A tryptophan on a loop, just before an exposed strand, is the landmark of this site on 5-hydroxyisourate hydrolase from Herpotrichiellaceae. The binder is a 90-residue minibinder. All structures and binding effects here are model predictions, not experimental results.

Target sequence: MASPITCHVLNTLSGTPASGLKATLTLLSPDGSTSAQPTVSFAAVTNEDGRVKDWEQSAGRSVSDVMERYSHGERIAWSIKFEVGAWYEEKGIESFWPEVEVKFYVKKGERHYHVPVLVGPWTYTTYRGS

Starting binder: GKERTVHIKAKKKDGIYTMDAKINDKITITAQIPPRSAKAEKPDPKAIRKLLKLLKDDDEAKIALLAAVFAQQHVDLPDGDYDVRFTLPQ

This is the structural model for those sequences.
């Protein structure tokens, strides 16, 4: 079952997918300034293609369950945090970034979000296509 | 090769170079490049070619990659707006 929130991470240093990268998806406040209370987070590790297609359940709830419950406002912020520092360190590569966090809005009535990221030890790039 | 023009806003603040790029009002690209106090890694053309092959059906991702490479190569651009033309490889 595919998650309503997916991501894809490519390592620009090696020219390959960023496989085995730890990622944490977190529900934030409506303006994205703080985490929701209580904290709602989901964990995953990118697959061999550098993708997260599904997240571990949190307290017995899926990402879909939480999105439905917190969809009453016009929009709400979420973030994905990628542990790129540890990931590069395991490869003997020094990273300027201990982690990379990408914030995005989830709107009422939209069912799918894809978060693409290009990582490097000294740069990262994200984009949103239509 | 298909050509795409990317509007890039270059800005440097507190030593961090930010390059925001926009393609046909549909794609927003943000690259963050830190101050260079250590030896900077240059993009390896072989690695970039591998990614372009991997992304061959996704023109938006290819343009994002090329814009990210551009940002790494031009961290000393003055603040301002630029139109940069990229030719997508076949």
């Amino acid at each position: 079952m595919a998650s309503p929130i997916t991501c894809h991470v490519l390592n620009t240093l090696s020219g390959t997918p960023a496989s085995g990268l730890k990622a944490t998806l977190t529900l934030l406040s409506p303006d994205g300034s703080t985490s929701a209370q209580p904290t709602v987070s989901f964990a995953a590790v990118t697959n061999e293609d550098g993708r997260v297609k599904d997240w571990e359940q949190s307290a017995g709830r899926s990402v879909s369950d939480v999105m439905e419950r917190y969809s009453h406002g016009e929009r709400i912020a979420w973030s994905i945090k990628f542990e790129v520092g540890a990931w590069y360190e395991e490869k003997g590569i020094e990273s300027f970034w201990p982690e990379v966090e990408v914030k995005f809005y989830v709107k009422k009535g939209e069912r799918h979000y894809h978060v693409p990221v290009l990582v490097g030890p000294w740069t990262y790039t994200t984009y949103r296509g239509s | 090769g298909k050509e795409r023009t990317v509007h890039i806003k270059a800005k440097k603040k507190d030593g961090i170079y930010t390059m925001d790029a926009k393609i046909n009002d549909k794609i927003t690209i943000t690259a963050q490049i830190p101050p260079r106090s250590a030896k900077a890694e240059k993009p390896d053309p072989k690695a970039i070619r591998k990614l372009l092959k991997l992304l061959k059906d996704d023109d938006e991702a290819k343009i994002a990659l090329l814009a990210a490479v551009f940002a790494q190569q031009h961290v000393d651009l003055p603040d301002g707006d630029y139109d940069v033309r990229f030719t997508l490889p076949q």

The binder's third strand pairs with target residues Tyr124 to Arg128, and the loop after it meets the target's Trp122, Phe96 and Trp97. Its first helix covers target Leu10 to Pro17, and its second lies over the paired target strand. Below, substituted residues are the binder's, and the partners they touch are the target's. Each mutant is built on the running best and compared with it.

## Positions 30, 50 and 51

This mutant has phenylalanine in place of Thr30, tyrosine in place of Lys50 and phenylalanine in place of Leu51. Thr30 pairs with Thr126, Lys50 hydrogen-bonds to the Ser14 backbone, and Leu51 nestles among Leu10, Thr12, Gly15 and Thr16. The combination is predicted to be severely damaging. No reliable binding arrangement emerges, so crowding by the rings is only a guess.

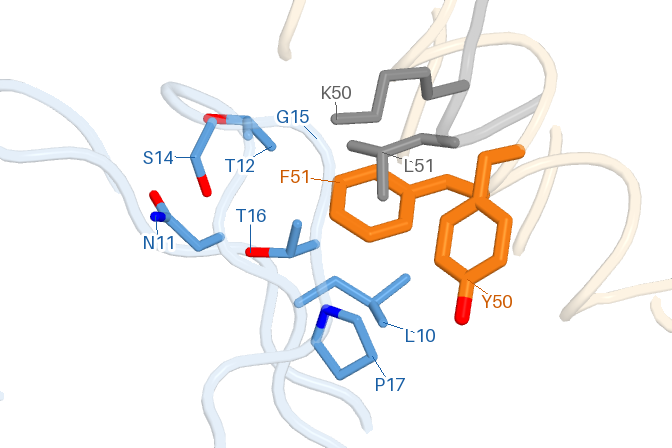
Phenylalanine in place of Leu51 and tyrosine in place of Lys50 near target Leu10 and Ser14, with old side chains gray, new ones orange and target residues blue. These views use one predicted model apiece and draw its polar contacts as dashes; a bond that most other predictions lack is treated as absent in the text.

## Positions 33, 55 and 58

Next come methionine in place of Ile33, which touches Thr123, tyrosine in place of Leu55, which touches Leu10, and tyrosine in place of Asp58, a loop residue without a steady partner. These are predicted to be very damaging. The binder finds no convincing placement, leaving no contacts to explain why.

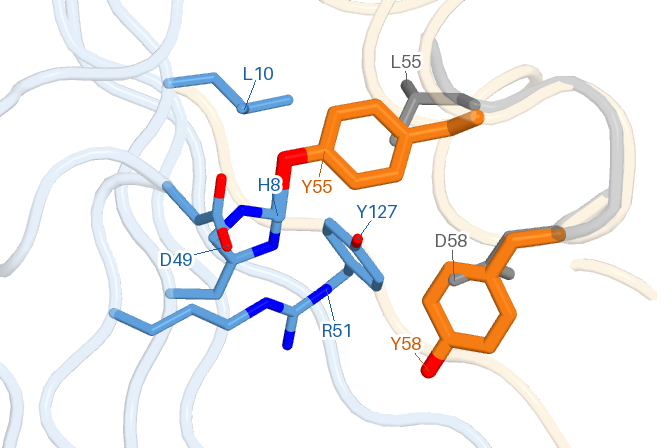
Tyrosine in place of both Leu55 and Asp58, with target His8, Leu10 and Tyr127.

## Positions 30, 47 and 51

Tyrosine in place of Thr30 joins isoleucine in place of both Ala47 and Leu51. The originals meet Thr126, Ser14 and the Leu10 patch, respectively. The mutant is predicted to be damaging. Tyr30 adds contact with Tyr124 and Ile47 keeps Ser14, but Ile51 loses Leu10 and Thr16. Isoleucine's earlier branching may fit this patch poorly, though that substitution is not isolated.

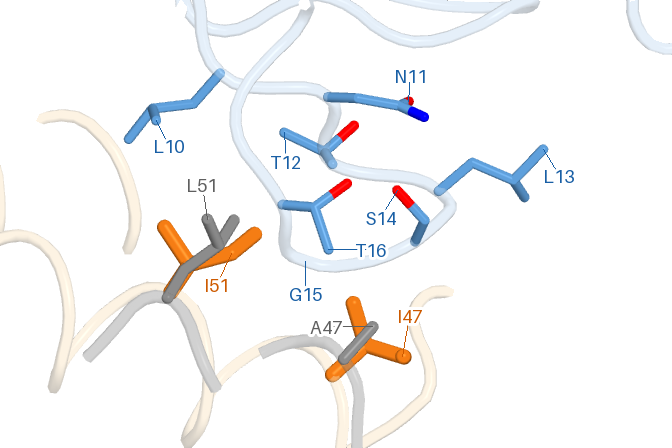
Isoleucine in place of Leu51 and Ala47, beside target Leu10 to Thr16.

## Positions 38, 41 and 60

Here we have lysine in place of Ala38, glutamine in place of Glu41 and aspartate in place of Glu60. Ala38 has no steady partner, Glu41 grazes Leu13 and Trp122, and Glu60 grazes Tyr127, Gly129 and Ser130. The set is predicted to be tolerated, with no real change. None of the replacements engages firmly, suggesting peripheral positions.

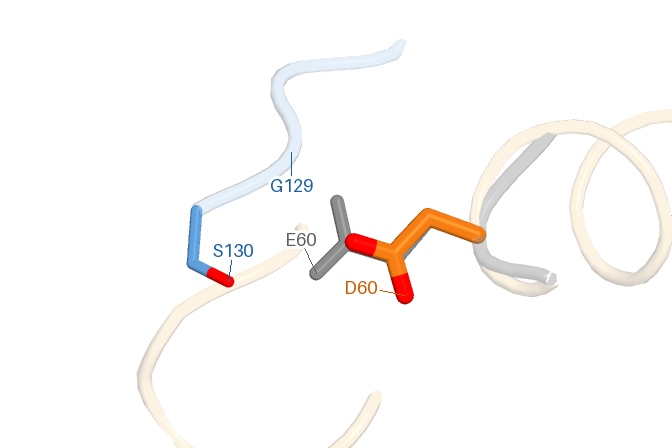
Aspartate in place of Glu60, near target Gly129 and Ser130.

## Position 27

This mutant carries tyrosine in place of Ile27, a strand residue that brushes Tyr127 to Gly129. It is predicted to be tolerated, leaving matters level. The ring rests on Gly129, which probably offers too little surface to help.

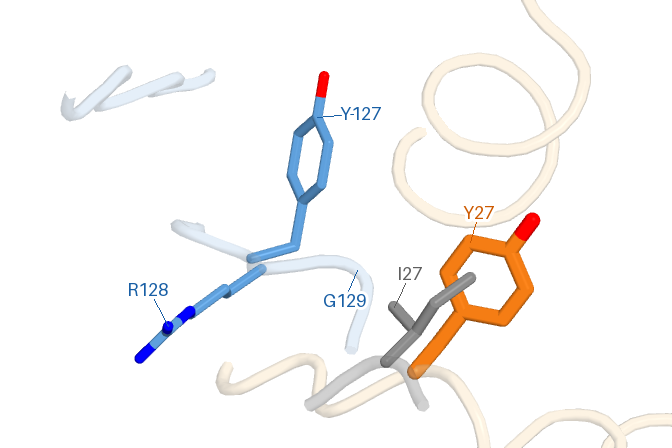
Tyrosine in place of Ile27, with target Tyr127 to Gly129.

## Position 31

Serine in place of Ala31 adds a hydroxyl to a strand residue lying against Thr125. The substitution is predicted to be advantageous and enters the running best. Ser31 keeps that contact and hydrogen-bonds to Thr125, plausibly satisfying a polar group while needing little extra room. Nearby, the binder's Gln32 gains a backbone hydrogen bond with Thr123, while its Ile33 and Gln72 lose interactions there.

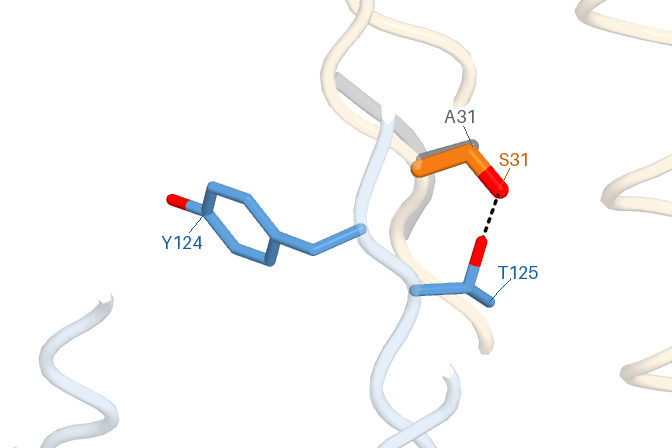
Serine in place of Ala31, beside target Tyr124 and Thr125.

## Positions 31, 34 and 61

The substitutions are phenylalanine in place of Ser31 and tryptophan in place of both Pro34 and Ala61. Ser31 bonds to Thr125, Pro34 touches Phe96, Trp97 and Trp122, and Ala61 meets Tyr127. Together they are predicted to be strongly damaging. Trp61 reaches His8, Leu10 and Pro116 to Leu118, but Phe31 forfeits the hydrogen bond, Trp34 keeps only Phe96, and binder Thr28 unpairs from Arg128. The added bulk may pry the strands apart.

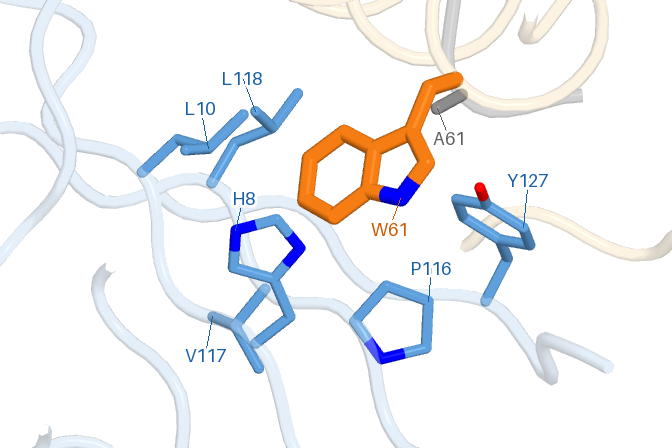
Tryptophan in place of Ala61, among target His8, Leu10, Leu118 and Tyr127.

## Position 41

Valine in place of Glu41 alters a loop residue that skims Leu13 and Pro121. The swap is predicted to be tolerated, without gain. Val41 leans on Trp122, but this peripheral contact apparently counts for little.

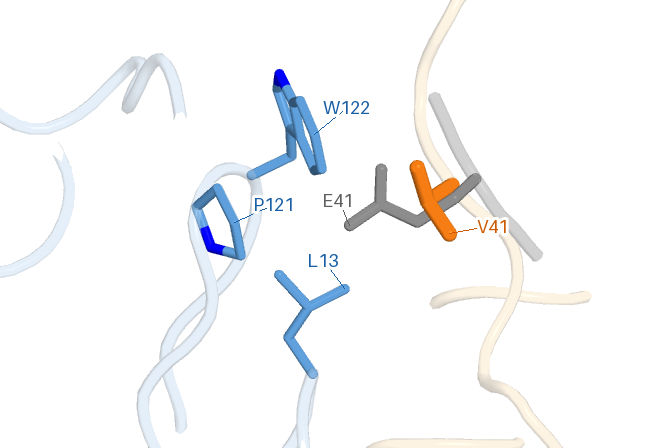
Valine in place of Glu41, near target Leu13, Pro121 and Trp122.

## Positions 27, 32 and 37

This mutant combines methionine in place of Ile27, arginine in place of Gln32 and lysine in place of Ser37. Ile27 grazes Arg128 and Gly129, Gln32 lies against Trp97 and Tyr124, and Ser37 touches Trp122. The trio is predicted to be advantageous, and all three carry forward. Met27 settles on Tyr127 and Gly129, Arg32 trades Trp97 for an extra hydrogen bond to Tyr124, and Lys37 stays on Trp122. Long, flexible side chains may suit these aromatic surfaces, but the credit cannot be divided.

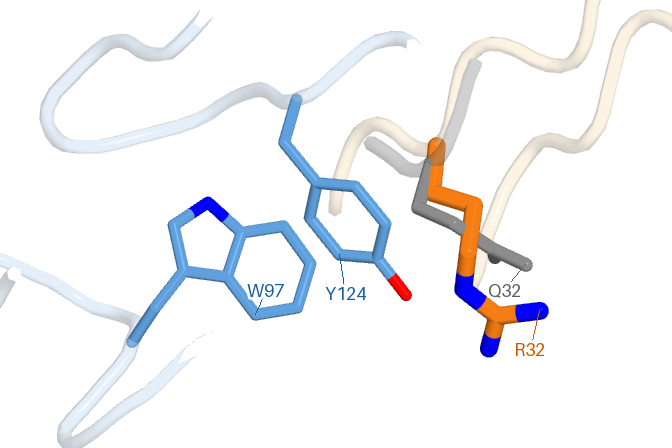
Arginine in place of Gln32, with target Trp97 and Tyr124.

## Position 42

Leucine in place of Lys42 changes a loop residue with no lasting partner. It is predicted to be tolerated and makes no appreciable difference, probably because leucine also stays clear of the target.

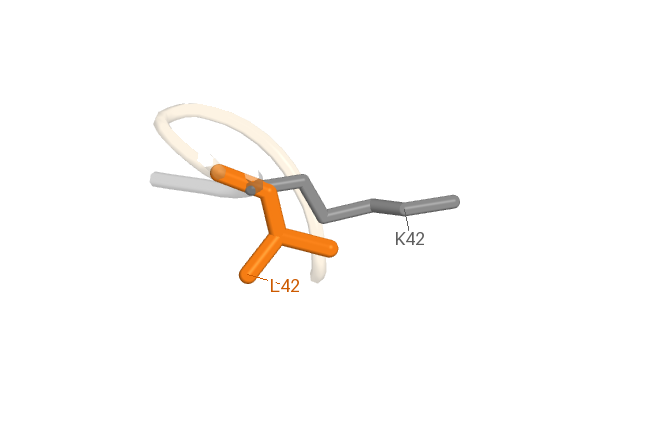
Leucine in place of Lys42, with no target residue close enough to draw.

## Positions 27, 41 and 50

Now take tryptophan in place of Met27, aspartate in place of Glu41 and threonine in place of Lys50. Met27 covers Tyr127 and Gly129, Glu41 brushes Trp122, and Lys50 reaches Ser14 and Gly15. This mutant is predicted to be damaging. Asp41 changes little, but Trp27 disengages, the shorter Thr50 loses the Ser14 hydrogen bond, and binder Lys26 unpairs from Ser130. These losses may add up.

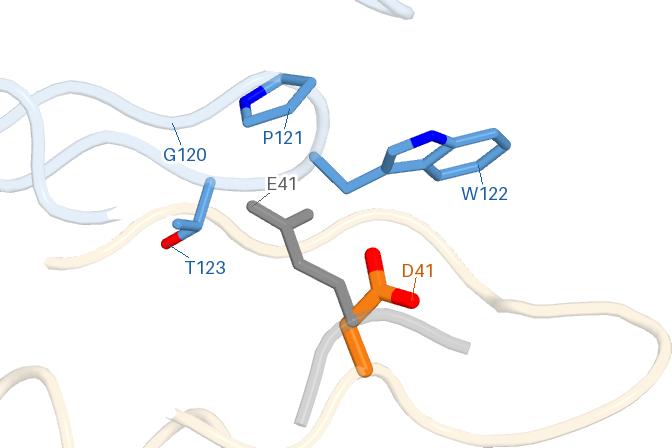
Aspartate in place of Glu41, near target Gly120 to Thr123.

## Position 34

Alanine in place of Pro34 opens the ring that sits against Phe96, Trp97 and Trp122. The result is predicted to be advantageous and becomes the running best. Ala34 keeps all three partners and forms a backbone hydrogen bond with Trp122, while binder Pro35 gains Phe96. Proline has no amide hydrogen to donate, so replacing it probably lets the strand pairing extend.

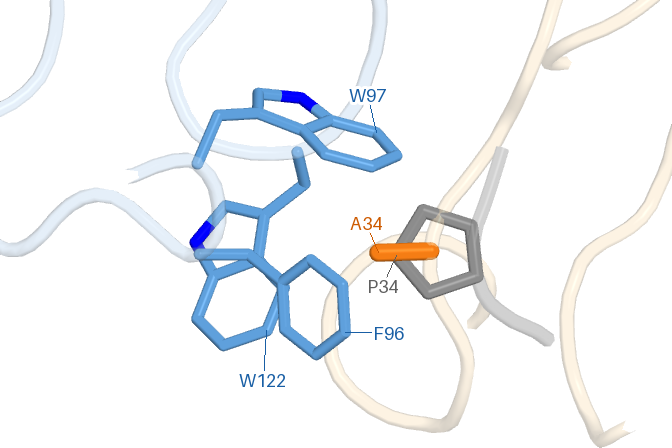
Alanine in place of Pro34, among target Phe96, Trp97 and Trp122.

## Position 50

Arginine in place of Lys50 retains the positive charge facing Ser14 and Gly15. It is predicted to be tolerated, with no net effect. Arg50 makes the same contacts, suggesting that either long donor can reach the Ser14 backbone.

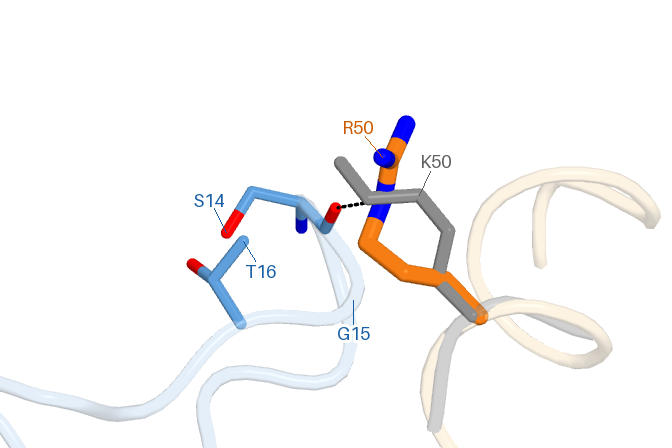
Arginine in place of Lys50, beside target Ser14 to Thr16.

## Positions 50, 55 and 60

Arginine in place of Lys50 returns, with glutamate in place of Leu55 and glycine in place of Glu60. Lys50 bonds to Ser14, Leu55 touches Leu10, and Glu60 skims Tyr127, Gly129 and Ser130. All told, the mutant is predicted to be tolerated and comes out about even. Arg50 keeps its bond, Gly60 remains marginal, and Glu55 still meets Leu10, perhaps through its nonpolar stem.

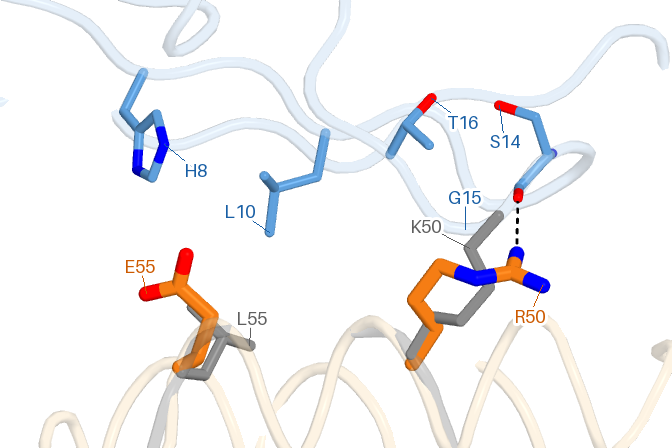
Arginine in place of Lys50 and glutamate in place of Leu55, near target Leu10 and Ser14.

## Positions 34, 47 and 72

This mutant has lysine in place of Ala34 and asparagine in place of both Ala47 and Gln72. These touch the aromatic cluster, Ser14 and Thr123, respectively. The substitutions are predicted to be tolerated, with no clear shift. Lys34 loses Trp97 but retains the Trp122 backbone bond, consistent with that bond mattering more than the side chain. Asn47 bonds to the Leu13 backbone and Asn72 to Thr123, perhaps offsetting packing lost elsewhere.

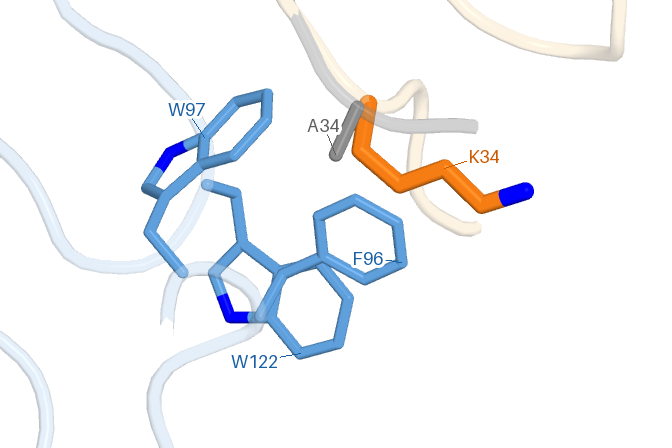
Lysine in place of Ala34, with target Phe96, Trp97 and Trp122.

## Positions 30, 32 and 54

Asparagine in place of Thr30 accompanies leucine in place of Arg32 and tryptophan in place of Leu54. The originals meet Thr126, Tyr124 and Pro17, respectively. They are predicted to be tolerated, leaving the running best unchanged. Strand pairing survives, Leu32 exchanges side-chain contact with Tyr124 for Trp97, and Trp54 adds target His8 and Asp49. Binder Lys50 loses its Ser14 bond, so gains and losses may cancel.

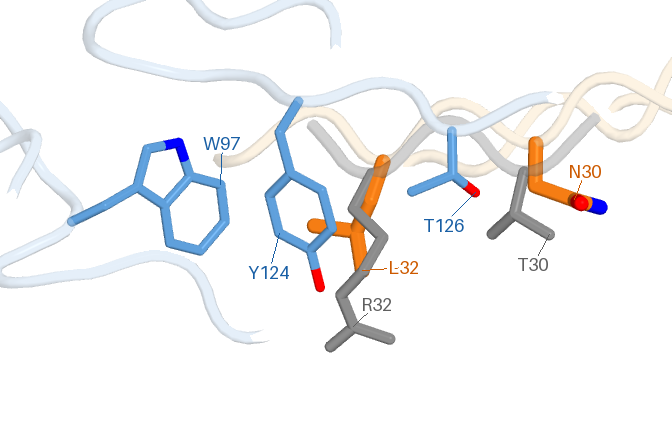
Leucine in place of Arg32 and asparagine in place of Thr30, near target Trp97, Tyr124 and Thr126.

## What this target wants

The overall best carries Met27, Ser31, Arg32, Ala34 and Lys37, and is predicted to be a large improvement on the start, with a confidently modelled interface.

Final binder: GKERTVHIKAKKKDGIYTMDAKINDKMTITSRIAPRKAKAEKPDPKAIRKLLKLLKDDDEAKIALLAAVFAQQHVDLPDGDYDVRFTLPQ

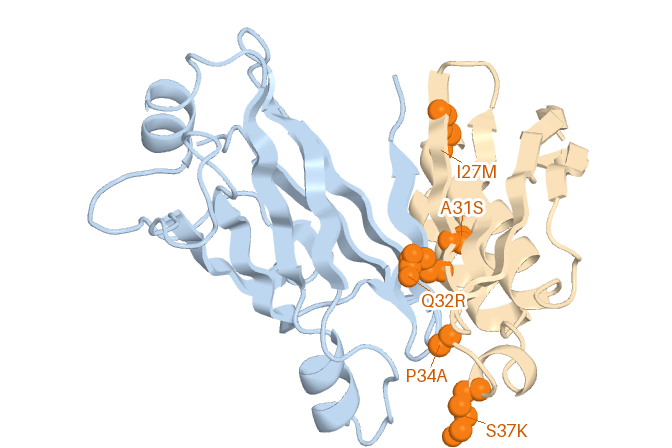
The final complex, with the target pale blue, the binder pale orange and side chains that differ from the start as orange spheres.

The predictions favor extended backbone pairing, from binder positions 26 to 34 along target Ser130 back to Trp122. The best-supported choices are a small hydrogen-bonding side chain at 31, facing target Thr125, and a small residue with a free backbone amide at 34, where lysine also passes. Methionine at 27 and arginine at 32 help as part of a group. On the binder's helices, the predictions favor leucine at 51 against the target's Leu10 patch and a long donor at 50, while its peripheral loop positions 38, 41 and 42 seem permissive.

They argue against proline at 34 and against loading the interface with several aromatic rings at once, especially around 31, 34, 51 and 61, though those substitutions appear only in combination.